Researcher: The target is 1,4-dihydroxy-2-naphthoyl-CoA hydrolase from Prochlorococcus marinus. Its site is a strand with neighbouring helix and loop residues.

Target: MLNSLLPADWLYLERIVRFGETDSAGVIHFYQLLRWCHESWEESLERYGLKAADVFPNILNKEKQPLVALPIIHCEADFWKPLQTGDHISIELLPKKISAGSFQVTFKFKRGDNYVAQALIQHQAINSQTRSCCELSTKINSWLAESLCID

Starting 70-residue minibinder: GPLDDRLRISIDIDLSDPNDIKATATAIYNGKTYDPVDGEVKRDDDGDLYAYIEFDLDGITYQRIELKIN

This is the structural model for those sequences.
């Protein structure tokens, strides 16, 4: 193996706006942007090499769950320009550890050279069974550490 | 300068009391702040936790939000 992954390989994603994602006026609603954010974060983790079963609940095996759950404690978004079916969108993810038990991801959305929206989602780690606050898993911490821009 | 047609939505989830999980939200649309006209936190039949929030921004523009918290 002579090639290795760089942070851009899991922090820079692209998608095309689909017909089913727009309303009758051809515009994206806030909840679709949030869905895109979560999908982009899932894709980032997968490209980094994490298994979905280690991070997210597995509906097919209700008796197994990750030891650490990551509920949302804050999200926000700004919409600057409308998006339409067929638009090519680039998505830059900017993860940031906030504490031993929390992190956020900022999502910047561009069409060509123009920013069209941004979002931020903040997650709190909790023990999946007790629902008490806990530390981030080793796997999430690894992803955060490898995603940070180091001076 | 005021933002043209810009929409900003912010949602906070308070998990501090597991028996009373609360959601608060605010929208800013055309420089004016709006509170939700409807909002609740519910657990569905599968045990997943959701915040349901609705804004009426001008009597024509609505934002309906379903946020899976888990």
């Amino acid at each position: 193996m002579l090639n290795s992954l760089l942070p851009a390989d899991w922090l820079y994603l692209e998608r095309i706006v689909r017909f089913g994602e727009t309303d009758s006026a051809g515009v994206i609603h806030f909840y679709q942007l949030l869905r895109w954010c979560h999908e982009s974060w899932e894709e980032s983790l997968e490209r980094y090499g994490l298994k979905a079963a280690d991070v997210f609940p597995n509906i097919l095996n209700k008796e197994k769950q990750p030891l650490v759950a990551l509920p949302i404690i804050h999200c926000e978004a700004d919409f600057w320009k409308p998006l339409q079916t067929g638009d090519h969108i680039s998505i830059e993810l900017l993860p940031k550890k906030i504490s031993a038990g929390s992190f956020q991801v900022t999502f910047k959305f561009k069409r060509g050279d123009n920013y069209v929206a941004q979002a931020l989602i903040q997650h709190q780690a909790i023990n999946s069974q007790t629902r008490s606050c806990c530390e981030l898993s080793t796997k999430i911490n690894s992803w955060l550490a490898e995603s940070l821009c180091i001076d | 300068g005021p933002l043209d047609d810009r929409l900003r939505i912010s949602i906070d989830i308070d998990l501090s009391d597991p028996n009373d999980i609360k959601a608060t939200a605010t929208a800013i649309y055309n420089g004016k702040t709006y509170d939700p006209v409807d909002g609740e936190v519910k657990r569905d039949d599968d045990g997943d936790l959701y915040a349901y929030i609705e804004f009426d921004l001008d009597g024509i523009t609505y934002q309906r939000i379903e946020l899976k918290i888990n």

Modeller: Every structure and binding effect here is computed, not measured. Residues are the binder's unless called the target's.

Researcher: Arg8 forms salt bridges with target Glu76 and Asp78; Gln63 hydrogen-bonds to target Phe30's backbone. Do R8H and Q63E make a better or worse binder?

Modeller: A better one, by prediction, and it becomes the reference, our running best. His8 packs against both acids and hydrogen-bonds to target Asp78, while Glu63 only grazes target Phe30. Histidine may fit more snugly, though neither mutation is isolated.

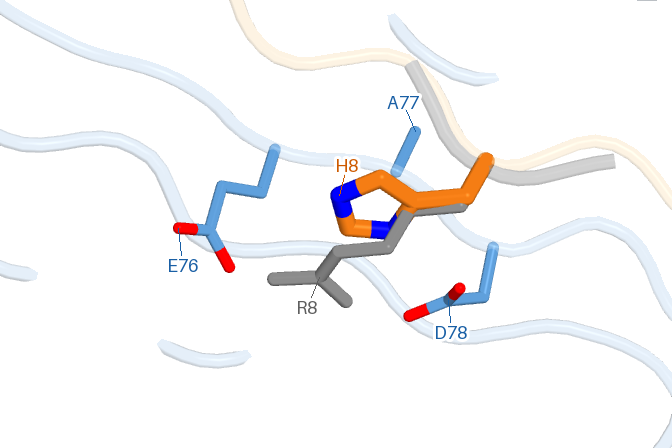
R8H beside target Glu76 and Asp78, with the old side chain gray, the new orange and the target blue. The close-ups each come from a single predicted structure, whose polar contacts are dashed; the text follows the consensus of the predictions, so the two can differ.

Researcher: Ile11 pairs with target Cys75, Asp12 hydrogen-bonds to target His74, Asp46 touches target Ile59, and Ile69 pairs with target Ile72. Are I11H, D12H, D46M and I69V harmful or helpful?

Modeller: Very harmful, the predictions suggest. No reliable bound arrangement emerges. Perhaps polar His11 suits its hydrophobic surroundings poorly.

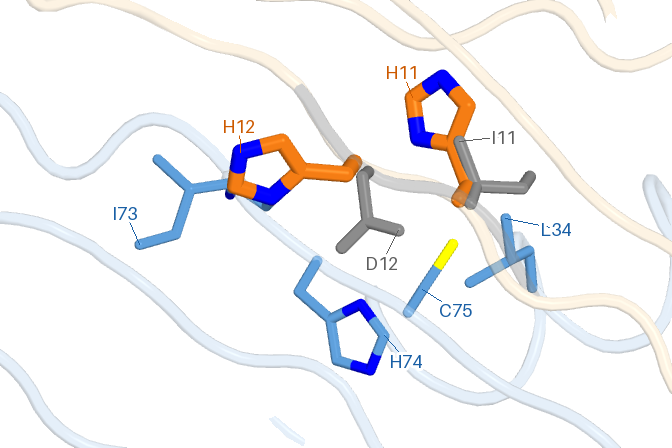
I11H and D12H near target His74 and Cys75.

Researcher: Predict target engagement after D45A, R64H, E66M and N70D. Asp45 and Glu66 lack lasting contacts; Arg64 grazes target Tyr31, and Asn70 target Pro71.

Modeller: Probably unchanged, so the reference stays. Asp70 settles against target Pro71, but the others remain peripheral, which may explain it.

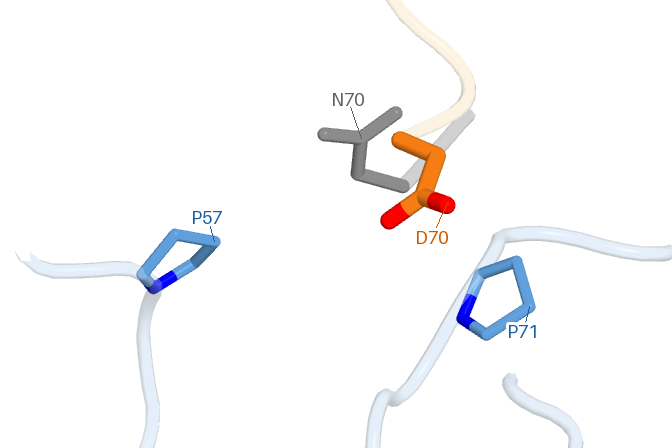
N70D near target Pro57 and Pro71.

Researcher: What are L7V, D46I, D48W and N70Y likely to do? Leu7 touches target Phe30 and Asp46 target Ile59; Asp48 and Asn70 make little contact.

Modeller: Likely nothing to binding. Trp48 reaches target Pro57 and Tyr70 hydrogen-bonds to target Arg131, while Val7 packs against target Phe79 instead. Gains and losses may cancel.

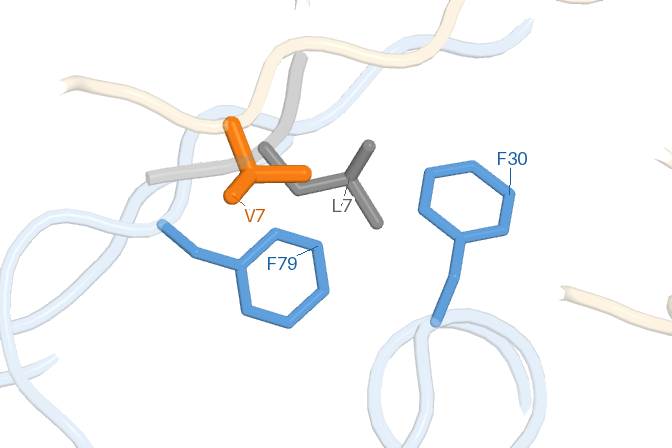
L7V near target Phe30 and Phe79.

Researcher: Ile9 pairs with target Ala77, Asp12 bonds to target His74, Ile13 lies against target Ile72 and Ile73, and Asp48 is free. Tell me plainly whether I9F, D12W, I13F and D48M help or harm.

Modeller: Neither, as modelled. Phe9 adds packing with target Leu34 and Phe79, but Ile69 loses its backbone hydrogen bond, possibly offsetting that.

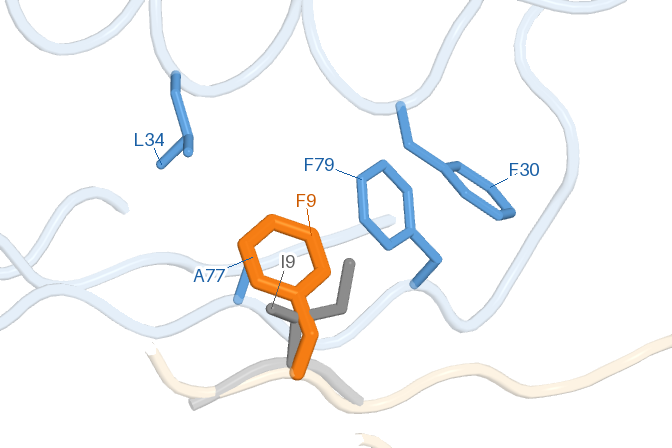
I9F among target Phe30, Leu34, Ala77 and Phe79.

Researcher: Would I9V, L15I, D46Y and T61R give a better or worse binder? Ile9 pairs as before, Leu15 touches target Pro71 and Ile73, Asp46 meets target Ile59, and Thr61 is free.

Modeller: A slightly better predicted binder, and the new reference. Val9 meets target Phe30, Ile15 reaches target Gln124, and Tyr46 leaves the interface. The compact branched side chains may fit more neatly.

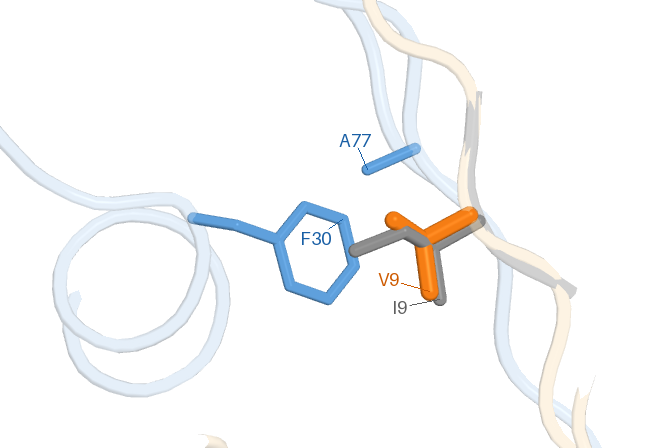
I9V beside target Phe30 and Ala77.

Researcher: Asp5, Tyr62 and Asn70 only brush the target, while Ile69 pairs with target Ile72. Are D5K, Y62M, I69L and N70W harmful or helpful?

Modeller: Harmful, by prediction. Trp70 gains target Phe56 and Pro57, but His8 and Glu63 lose hydrogen bonds to target Ala77 and His29. The contacts leave the cause unclear.

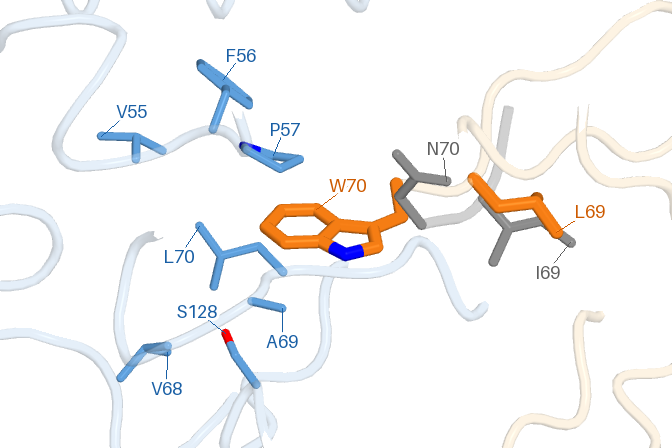
N70W and I69L near target Phe56, Pro57 and Ala69.

Researcher: Predict engagement after S10A, I13F, E66K and I69L. Ser10 skims the target strand, Ile13 and Ile69 both contact target Ile72, and Glu66 rests on target Tyr31.

Modeller: Probably much weaker. Phe13 and Leu69 keep their pairing, but Lys66 draws back from target Tyr31, and Glu63 loses hydrogen bonds to target His29 and Phe30. The charge reversal may unsettle that stretch.

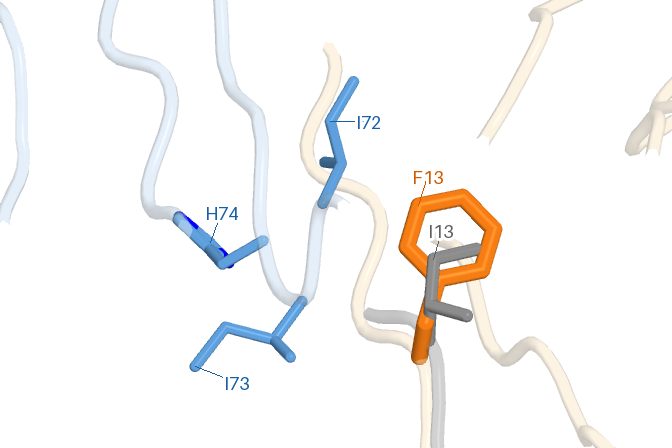
I13F beside target Ile72, Ile73 and His74.

Researcher: What are L3A, T26V, D48A and E66P likely to do to binding? Only Glu66 has a steady contact, with target Tyr31.

Modeller: Likely enhance it, and this design becomes the reference. Pro66 keeps that contact, and Ile69 and Asn70 close against target Pro71, although His8 and Glu63 lose hydrogen bonds. Proline's rigidity may favor the bound shape, but the credit is shared.

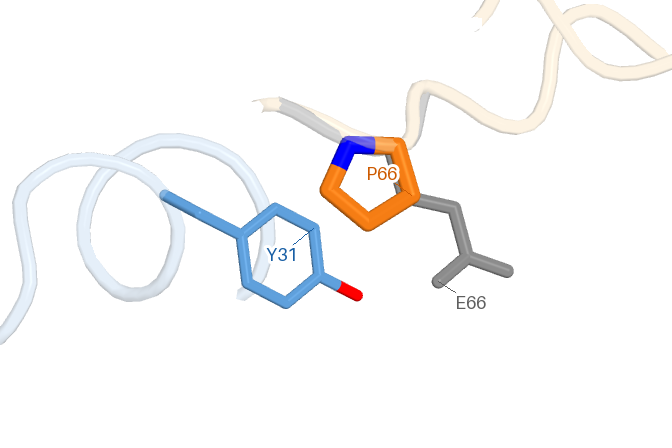
E66P beside target Tyr31.

Researcher: His8 contacts target Glu76 and Asp78, Ile11 target Cys75, Ile65 target Phe30 and Tyr31, and Ile69 target Pro71 and Ile72. Plainly, do H8Y, I11F, I65M and I69M help or harm?

Modeller: They harm predicted binding badly. Phe11 adds target Phe30 and Leu34, but Met69 disengages, backbone bond included. That loss, or crowding by the ring, could be responsible.

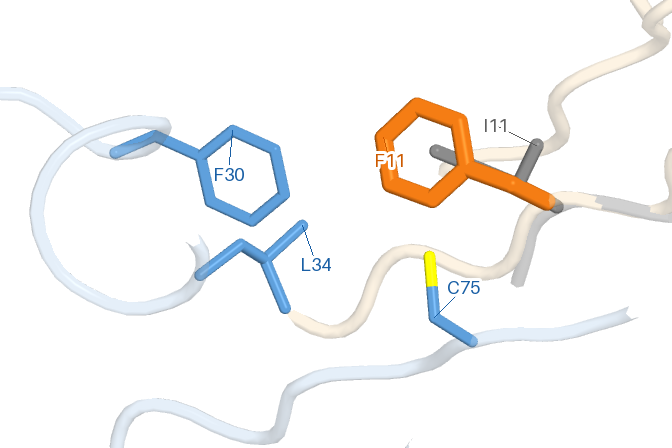
I11F among target Phe30, Leu34 and Cys75.

Researcher: Do V9K, Y46F, P66F and I69M make a better or worse binder? Val9 touches target Phe30, Pro66 target Tyr31, and Ile69 target Pro71 and Ile72; Tyr46 is free.

Modeller: A far worse one, as computed. Lys9 brings charge beside target Phe30, Phe66 hardly reaches target Tyr31, and Met69 again loses the backbone bond. Each is a plausible cost.

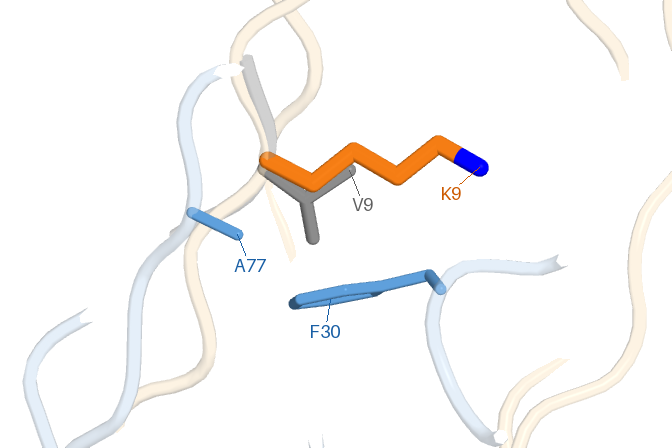
V9K beside target Phe30 and Ala77.

Researcher: Val9 meets target Phe30 and Asn70 target Pro71; Ser10 and Tyr46 make little contact. Are V9I, S10A, Y46N and N70D harmful or helpful?

Modeller: Neither, the predictions suggest. Asp70 forms a salt bridge with target Arg131, perhaps balanced by packing lost at Ile65 and Leu67.

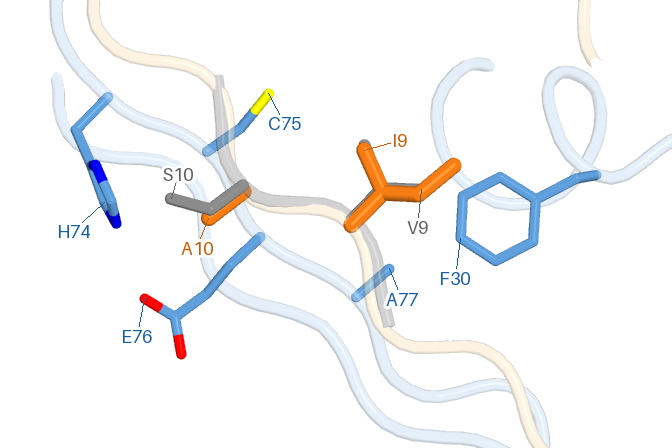
V9I and S10A near target Phe30, Glu76 and Ala77.

Researcher: Leu7 rests on target Phe30, and Ile13 on target Ile72 and Ile73. Predict engagement after L7K and I13L.

Modeller: Probably much weaker. Both keep their backbone pairing, but Lys7 shifts its packing to target Phe79, and Leu67 and Ile69 lose some of theirs. Either charge near the aromatic patch or Leu13's different branching might be the cause.

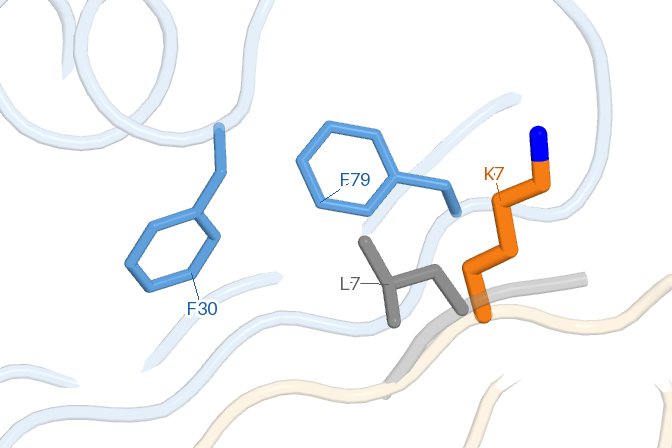
L7K near target Phe30 and Phe79.

Researcher: What are D5V, L7V, D12L and N70L likely to do to binding? Asp5 grazes target Phe79, Leu7 touches target Phe30, Asp12 bonds to target His74, and Asn70 meets target Pro71.

Modeller: Likely diminish it slightly. Val5 gains target Asp78 and Trp80, but Leu12's side chain cannot hydrogen-bond, which may outweigh the added packing.

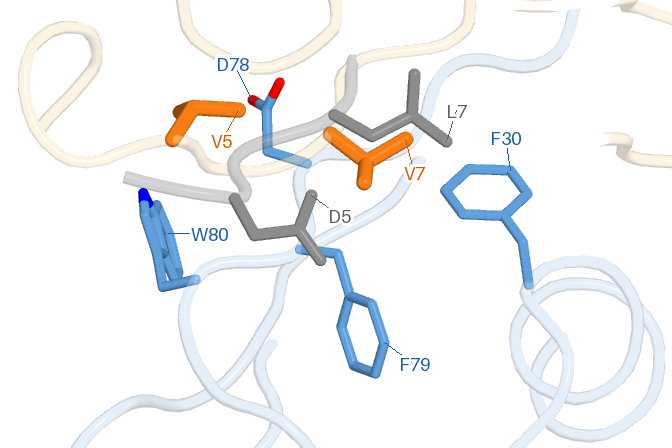
L7V and D5V near target Phe30, Asp78, Phe79 and Trp80.

Researcher: Which design is best overall?

Modeller: The one carrying L3A, R8H, I9V, L15I, T26V, D46Y, D48A, T61R, Q63E and E66P, predicted to bind far better than the start: GPADDRLHVSIDIDISDPNDIKATAVAIYNGKTYDPVDGEVKRDDYGALYAYIEFDLDGIRYERIPLKIN

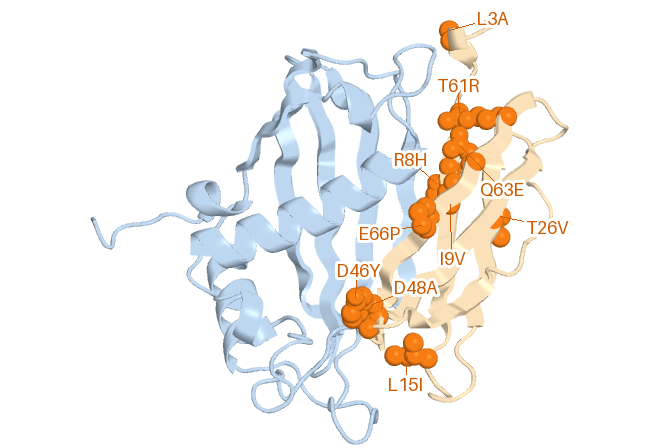
The final complex, with the target pale blue, the binder pale orange and mutated side chains as orange spheres.

Researcher: What does this target want from a binder?

Modeller: The predictions favor backbone pairing from binder positions 7, 9, 11, 13 and 69 along target Ile72 to Phe79. Aliphatic side chains suit these: leucine at 7, valine or isoleucine at 9, and isoleucine at the rest. They also favor hydrogen-bonding His8 and Asp12, and hydrophobic support from Ile15, Ile65, Pro66 and Leu67.

They disfavor designs with lysine at 7 or 9, a ring at 11, or Ile69 replaced, though these mutations always come with others. Extra peripheral contacts bring no dependable predicted gain.